# A nanobody on the helical face of a Rav1 domain protein

The surface covered by this nanobody was built mostly from helices, with aliphatic and aromatic side chains lying among charged ones. It belonged to the RAVE complex protein Rav1 C-terminal domain-containing protein of Strongyloidea, and the sequence may represent a single domain. All structures and binding outcomes here came from computational prediction, with nothing measured.

Target: MLYLLVKYLELERLMWNLSTLGGACSAMADYDMSFAKRAGDISEKQMRIAAELDDRTLLARCHLYIALSAAQQADFASAKRIVRIIYLWSRHTKNEFVQACCRGVRSKIKSIELFGTHALRSDVVT

Starting nanobody: QVQLQESGGGLVQAGGSLRLSCAASGNTFSSSYMGWYRQAPGKEREFVAAILYPSMTPYADSVKGRFTISRDNAKNTVYLQMNSLKPEDTAVYYCASYYGHYWGQGTQVTVSS

Co-folded model of the target and the binder:
């Protein structure tokens, strides 16, 4: 029992550190595609830790970061698919926090689609 | 890289049951998403069920209560148990990885009235 408690606390500490790094990589992906891939890889590591901690809210957030990584790599079909699935889960479990996260991620995905199109048009006009 | 192979499709009478299998190879098991989609003739591919480790199993409303998704991690295999089948469940069923980068070739399910 003590061993399991110590392991749980260590994994929580690691999850905090990886979540901070993952957030920073995702924020920078608007400027560099290699950060988009790295943010996705970090989110997959967080997902393994979230599963070991049995924290379903954290697991849902990890999937949403993977959706953002997909959108930043221009895979909008996968990004939207992930968000819809997590939203369905959050509605059925009445998890309002994850529902709000899904709405935020959906808006970011739309922005990535529009900014990429707008940025290309600006380059052409200038 | 992930390779997906579906099996278990076939012809069944309405009210019957089928069990689909999707064997995954070429990746390490993780808590990642595995899902089932289906495509009926003349329709777009639609979501059926998913399993997100450890216990997140969202279902489409049209199949909830009739279909059950499960996973055998030792075999890297995901199952879809389909009970109380209806003619409207007739479709090609596809297994998909979490990212939608990998799809199986599909297995035909036909439910006769």
């Amino acid at each position: 029992m003590l061993y399991l408690l110590v392991k749980y606390l260590e994994l929580e500490r690691l999850m905090w550190n990886l979540s901070t790094l993952g957030g920073a990589c995702s924020a920078m992906a608007d400027y560099d595609m290699s950060f988009a891939k790295r943010a996705g890889d970090i989110s997959e590591k967080q997902m393994r830790i979230a599963a070991e901690l049995d924290d379903r809210t954290l697991l849902a957030r990890c999937h949403l970061y993977i959706a953002l990584s997909a959108a930043q790599q221009a895979d909008f079909a996968s990004a939207k698919r992930i968000v819809r699935i997590i939203y369905l889960w959050s509605r059925h479990t009445k998890n309002e926090f994850v529902q709000a996260c899904c709405r935020g991620v959906r808006s970011k995905i739309k922005s990535i689609e529009l900014f990429g199109t707008h940025a290309l048009r600006s380059d052409v006009v200038t | 890289q992930v390779q997906l192979q579906e099996s278990g499709g076939g012809l069944v009478q309405a009210g019957g049951s089928l069990r689909l299998s999707c064997a995954a190879s070429g990746n390490t098991f993780s808590s990642s998403y595995m899902g089932w989609y289906r495509q009926a003739p003349g329709k777009e591919r639609e979501f059926v069920a998913a399993i997100l480790y450890p216990s997140m199993t969202p279902y489409a409303d049209s199949v909830k209560g009739r279909f059950t998704i499960s996973r055998d991690n030792a075999k890297n295999t995901v199952y879809l148990q389909m009970n109380s089948l209806k003619p409207e469940d007739t479709a090609v069923y596809y297994c998909a990885s979490y990212y939608g980068h990998y799809w199986g070739q599909g297995t035909q399910v036909t439910v006769s009235s």

Numbering runs sequentially along each chain and follows no antibody scheme. Every substitution was made in the binder, and each round was compared with the reference, the best design up to that point.

## The Ile85 patch and the edges of the site

Round 1, Tyr33 to Trp with Pro58 to Ser, was predicted to destabilize the complex severely. Both original residues had rested on target Ile85, and the proline also on target Trp89. The variant had no reliable pose, so crowding by tryptophan and lost nonpolar contact at serine remained only possibilities.

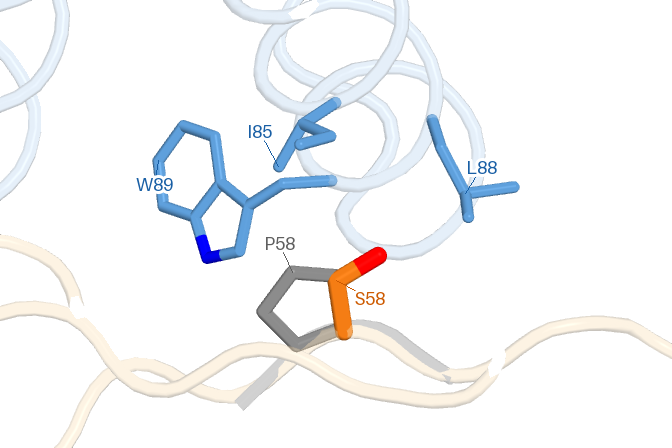
Pro58 to Ser, overlaid on the earlier pose near target Ile85, Leu88 and Trp89, with the old side chain gray, the new one orange and target residues blue. Throughout, dashed lines are the polar contacts of just the one model drawn; the discussion ignores those that don't recur across predictions.

Round 2 combined Ser31 to Ala, Tyr59 to His and Tyr99 to Leu, and was computed to be unfavorable. Binder Ser31 and Tyr59 had made little or no contact, whereas Tyr99 in CDR3 had lain against target Ile66 and hydrogen-bonded through its backbone to target Ser78. No dependable placement emerged to show which change mattered.

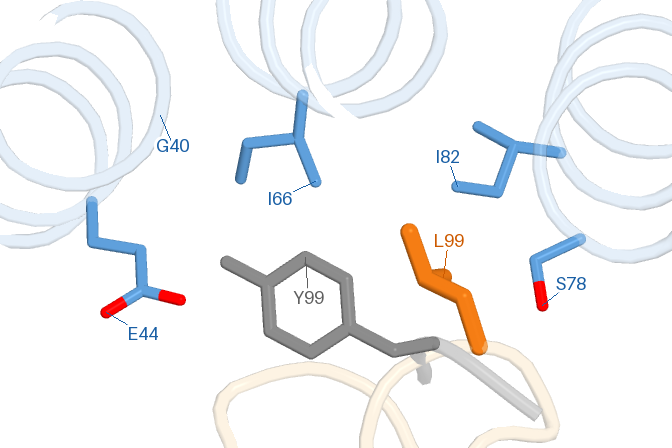
Tyr99 to Leu, overlaid on the earlier pose near target Ile66, Ser78 and Ile82.

In round 3, Ser30 to Thr and Ser55 to Tyr left predicted stability essentially unchanged. Binder position 30 had no lasting contact either way. Position 55 gave up its hydrogen bond to target Arg56, suggesting that this bond contributed little.

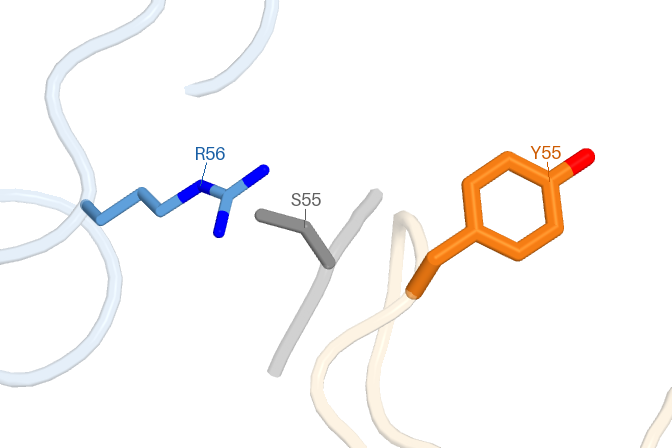
Ser55 to Tyr beside target Arg56.

## CDR2 and CDR3 along the helices

Leu52 to Val, Tyr53 to Ile and Met56 to Asp, in round 4, were computed to be highly unfavorable. The original CDR2 residues had covered target His63, Ala51, and Leu59 with Trp89, respectively. Shortening them all may have removed too much packing, although the variant could not be placed with confidence.

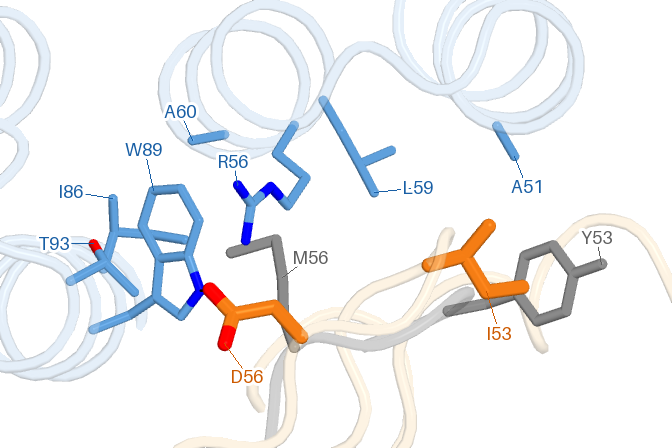
Met56 to Asp and Tyr53 to Ile, with target Ala51, Arg56, Leu59 and Trp89.

Round 5 paired Tyr98 to Gln with Tyr99 to Ile, and the predicted effect was neutral. Binder Gln98 only grazed target Ser78. Ile99 left target Ile66 for Ser78, Arg81 and Ile82, and its backbone hydrogen bond moved to Arg81. With further gains in CDR2 and the loss of binder Tyr37's contact with target Arg81, the exchange apparently came out even.

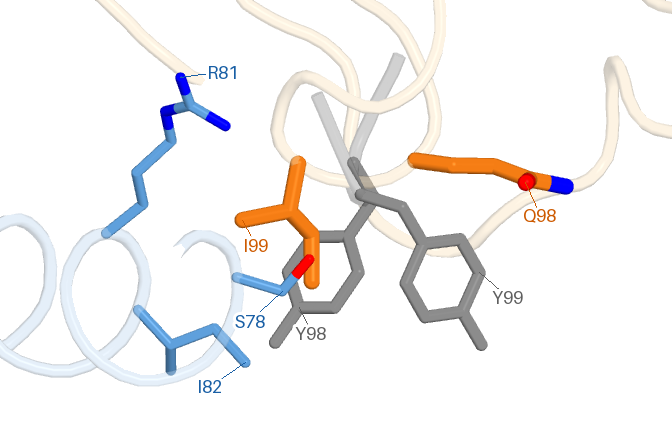
Tyr99 to Ile and Tyr98 to Gln near target Ser78, Arg81 and Ile82, with the old binder overlaid on the new pose.

For round 6, Tyr98 to Ser and His101 to Lys were predicted to stabilize the complex, and the variant became the reference. Binder position 98 still made no steady contact, while Lys101 merely brushed target Ser78 where histidine had hydrogen-bonded to target Asp75. The backbone of binder Tyr53 gained a hydrogen bond to target His63, and binder Tyr37 left target Arg81. Both shifts had also occurred in round 5, so the contacts did not explain the gain.

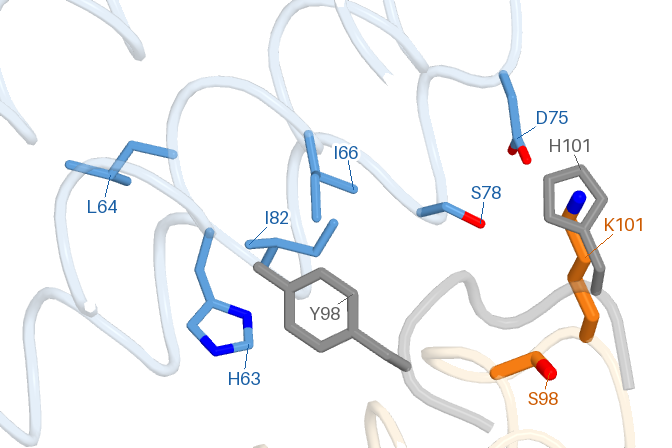
Tyr98 to Ser and His101 to Lys, with target His63, Asp75 and Ser78.

Round 7, Met56 to Ile with Lys101 to Leu, was computed to be strongly unfavorable. Binder Ile56 kept methionine's contacts with target Leu59, Ala60 and Trp89, but Leu101 found no partner and binder Tyr53 lost target Arg48. Removing a positive charge in the vicinity of target Asp75 may have contributed.

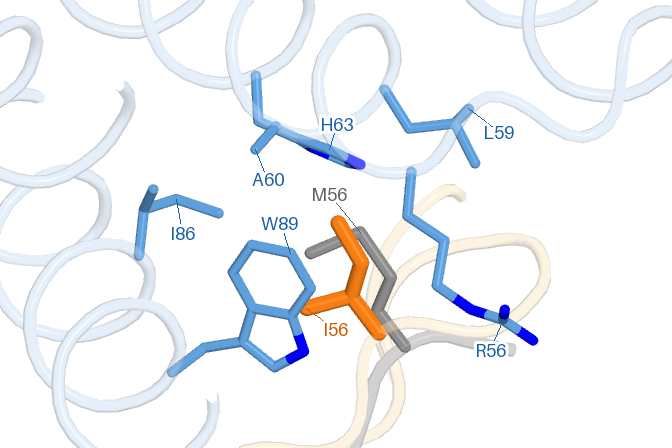
Met56 to Ile among target Leu59, Ala60 and Trp89.

## Around Trp89 and Arg56

The lone substitution of round 8, Pro58 to Val, was predicted to stabilize the complex and was carried forward. Valine retained target Ile85 and Trp89 and added Leu88, although binder Met56 slipped off target Ala60. A compact, branched side chain probably covered this hydrophobic patch more fully than the proline ring.

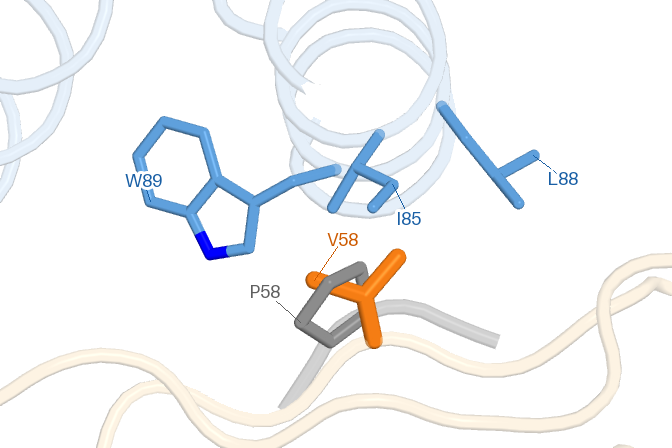
Pro58 to Val against target Ile85, Leu88 and Trp89.

Round 9 introduced Leu52 to Lys, Tyr59 to Trp and Gly100 to Leu, which were predicted to destabilize the complex greatly. Binder Leu52 had packed against target His63, Tyr59 had skimmed target Leu88 and His92, and the Gly100 backbone had hydrogen-bonded to target Arg81. A buried charge or a less flexible CDR3 could have been responsible, but there was no trustworthy pose to check.

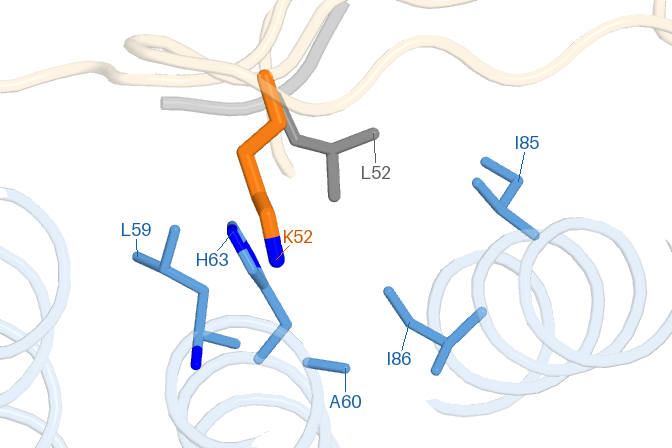
Leu52 to Lys, overlaid on the earlier pose near target Leu59, His63 and Ile85.

Ser32 to Phe, Tyr33 to Phe and Met56 to Glu were computed to be favorable in round 10, giving a new reference. In CDR1, Phe32 settled onto target Glu44, Met47 and Arg48, a surface serine had hardly reached, while Phe33 stayed on target Ile85. Binder Glu56 kept its packing on target Trp89, hydrogen-bonded to it, and formed a salt bridge with target Arg56. Binder Asp61 also paired with target Arg91, though Gly100 lost its backbone bond. The added aromatic surface and the complementary charge were both plausible causes, and neither was tested alone.

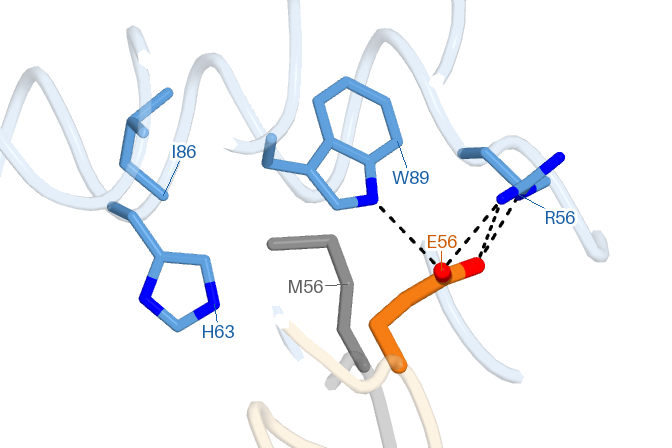
Met56 to Glu with target Arg56 and Trp89.

In round 11, Phe32 to Trp, Glu56 to Val and Gly100 to Asp proved sharply unfavorable in the computation. Binder Trp32 lost target Glu44, and Val56 still touched target Arg56 and Trp89 but could form no polar bonds with its side chain. Binder Asp100 gained a salt bridge to target Arg81, while Asp61 lost its own to target Arg91. The new ion pair seemingly could not repay these losses.

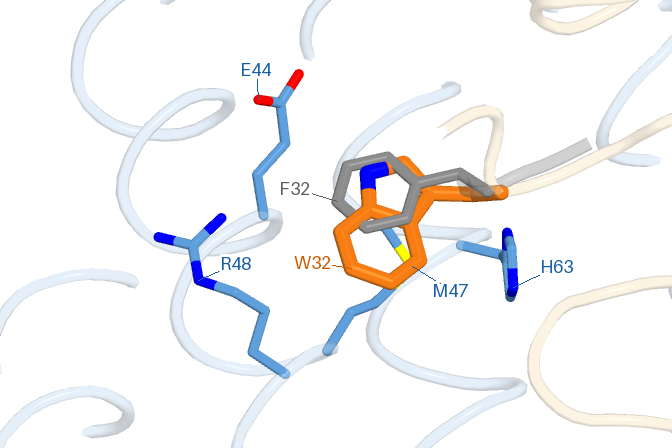
Phe32 to Trp beside target Glu44, Met47 and Arg48.

## From His63 to the Met47 helix

Round 12 enlarged side chains through Leu52 to Phe, Val58 to Phe and Tyr99 to Trp, and was predicted to be heavily destabilizing. In the reference, binder Leu52 lay on target His63 and Ile85, and Val58 on the neighboring hydrophobic patch. Binder Tyr99 by then packed on target His63 and Ile82 and hydrogen-bonded to His63 and Arg81. Overcrowding was a reasonable guess, as no convincing pose was found.

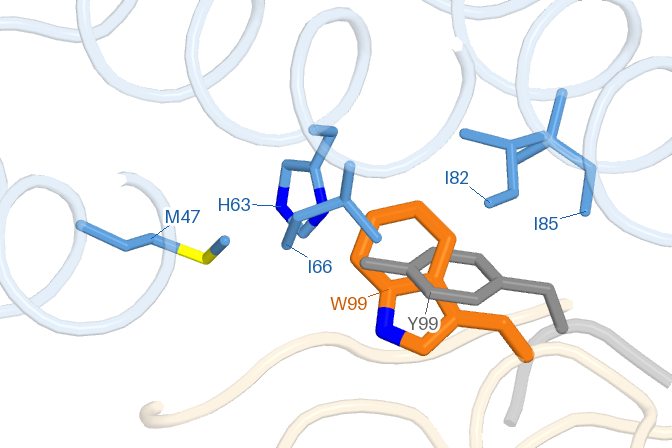
Tyr99 to Trp, overlaid on the earlier pose near target His63, Ile66 and Ile82.

Phe33 to Tyr, Tyr53 to Ile and Tyr59 to Arg made round 13 unfavorable by computation. Binder positions 33 and 59 kept their contacts. Ile53, however, only skimmed target Ala51 and Leu59, where tyrosine had spanned target Met47, Arg48 and Ala51. Losing that broad ring was the likeliest cause, and binder Leu52, Glu56 and Lys64 shed packing too.

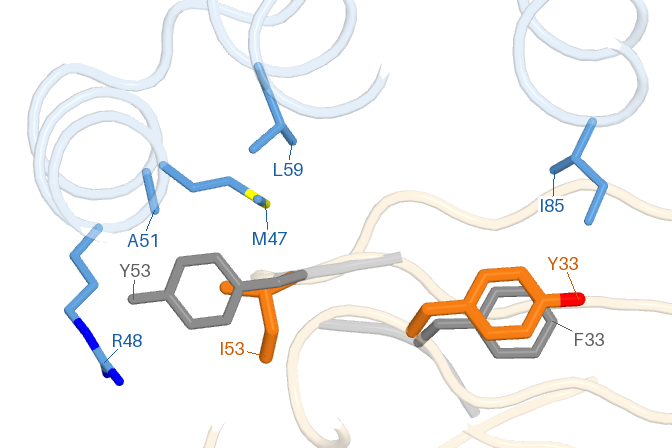
Tyr53 to Ile and Phe33 to Tyr, with target Met47, Arg48, Ala51 and Ile85.

Round 14, with Tyr53 to Met, Glu56 to Tyr and Tyr99 to Ser, was predicted to destabilize the complex markedly. The nanobody adopted a different pose. Its Met53 backbone bonded to target Trp89, Tyr56 lay on target Leu88, Trp89 and His92, and Ser99 moved to target Glu44 and Ile66. Removing both tyrosines and the salt bridge probably left too little to hold the earlier orientation.

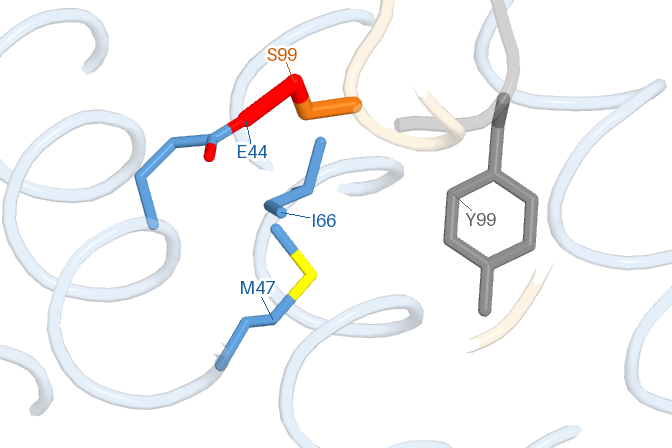
Tyr99 to Ser near target Glu44, Met47 and Ile66, with the old binder overlaid on the new pose.

A large predicted destabilization followed Leu52 to Asn, Pro54 to Leu and Tyr59 to Arg in round 15. Binder Asn52 left target His63 and Ile85, Leu54 traded target Ala51 and Leu59 for Arg56, and Arg59 remained peripheral. As the pose shifted, binder Phe32 slid from the target's Met47 helix to Leu59 and His63. This suggested that the native leucine and proline had helped to seat CDR2.

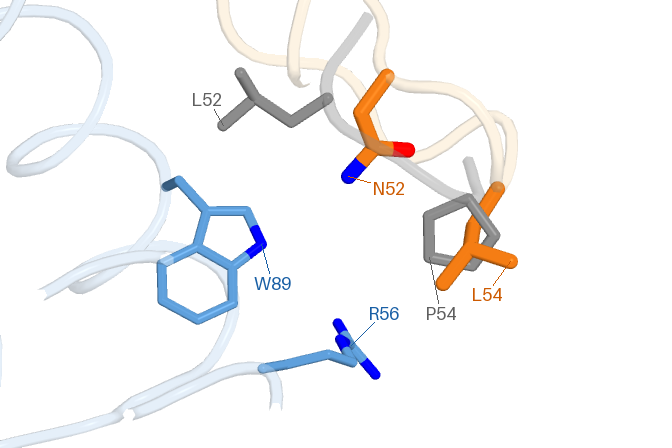
Leu52 to Asn and Pro54 to Leu near target Arg56 and Trp89, with the old binder overlaid on the new pose.

## Position 58 and the surrounding surface

Round 16, Val58 to Tyr with Tyr59 to Trp, made no appreciable difference to predicted stability, and the reference stood. Binder Tyr58 hydrogen-bonded to the backbone of target Ile85 and packed on target Leu88, Trp89 and His92, while Trp59 also reached His92. CDR1 gained contacts, but binder Phe47 and Leu52 lost target Ile85 and Phe32 lost target Arg48, so the changes appeared to cancel.

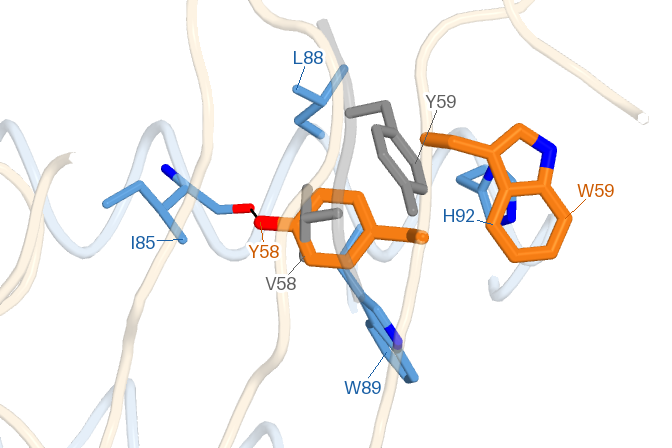
Val58 to Tyr and Tyr59 to Trp along target Ile85, Leu88, Trp89 and His92.

Tyr53 to Asn and Val58 to Ser, in round 17, were computed to be deeply unfavorable. Small polar residues replaced the binder's cover for target Met47, Arg48 and Ala51 and for target Ile85, Leu88 and Trp89. No reliable pose resulted, consistent with lost packing at either site or both.

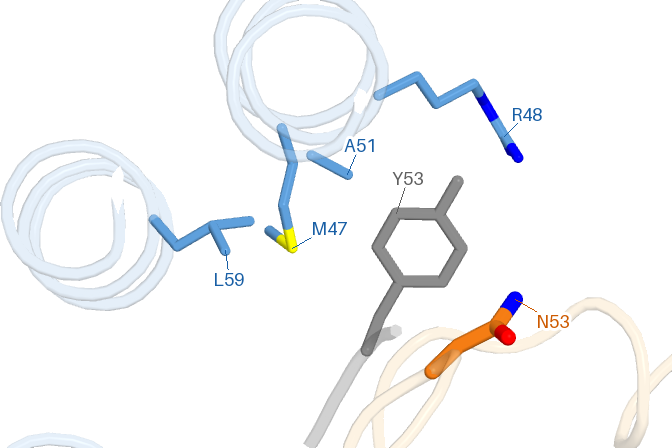
Tyr53 to Asn, overlaid on the earlier pose near target Met47, Arg48 and Ala51.

## The whole interface

The best design was the reference from round 10, carrying Phe32, Phe33, Glu56, Val58, Ser98 and Lys101. It was predicted to form a far more stable complex than the starting nanobody, with moderate confidence in the modelled interface.

Final nanobody: QVQLQESGGGLVQAGGSLRLSCAASGNTFSSFFMGWYRQAPGKEREFVAAILYPSETVYADSVKGRFTISRDNAKNTVYLQMNSLKPEDTAVYYCASSYGKYWGQGTQVTVSS

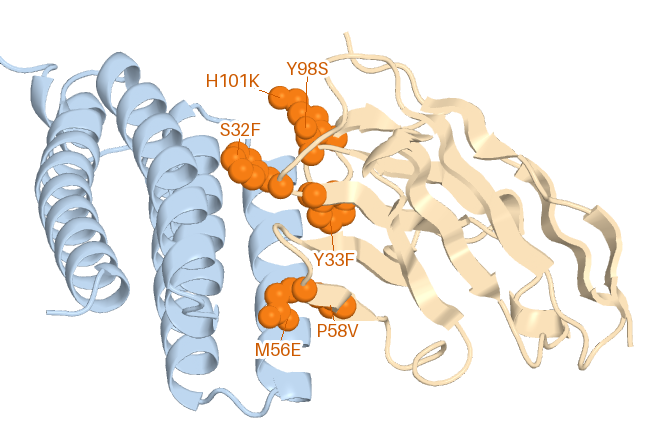
The final complex, with the target pale blue, the binder pale orange and side chains that differ from the start as orange spheres.

The predictions favored nonpolar cover for target Ile85, Leu88 and Trp89, supplied by binder Phe33, Phe47, Leu52 and Val58. Only valine's benefit was isolated, although tyrosine was tolerated at 58 alongside Trp59. They also favored aromatic rings at binder positions 32 and 53 against the target's Met47 helix, Pro54 against target Ala51 and Leu59, and Tyr99 at target His63 and Ile82. Isoleucine at 99 had been neutral in an earlier pairing.

Around this core, the favored design matched charges: binder Glu56 with target Arg56, Asp61 with target Arg91, and Lys101, in the final model, with target Asp75. Binder Arg45 remained close to the like-charged target Arg81, and no round changed it.

The predictions disfavored combinations that replaced binder Leu52 or Tyr53, put serine at 58, removed Glu56 or Lys101, added a side chain at Gly100, or enlarged several core residues at once. Because those substitutions all came in groups, the individual cost of each remained uncertain.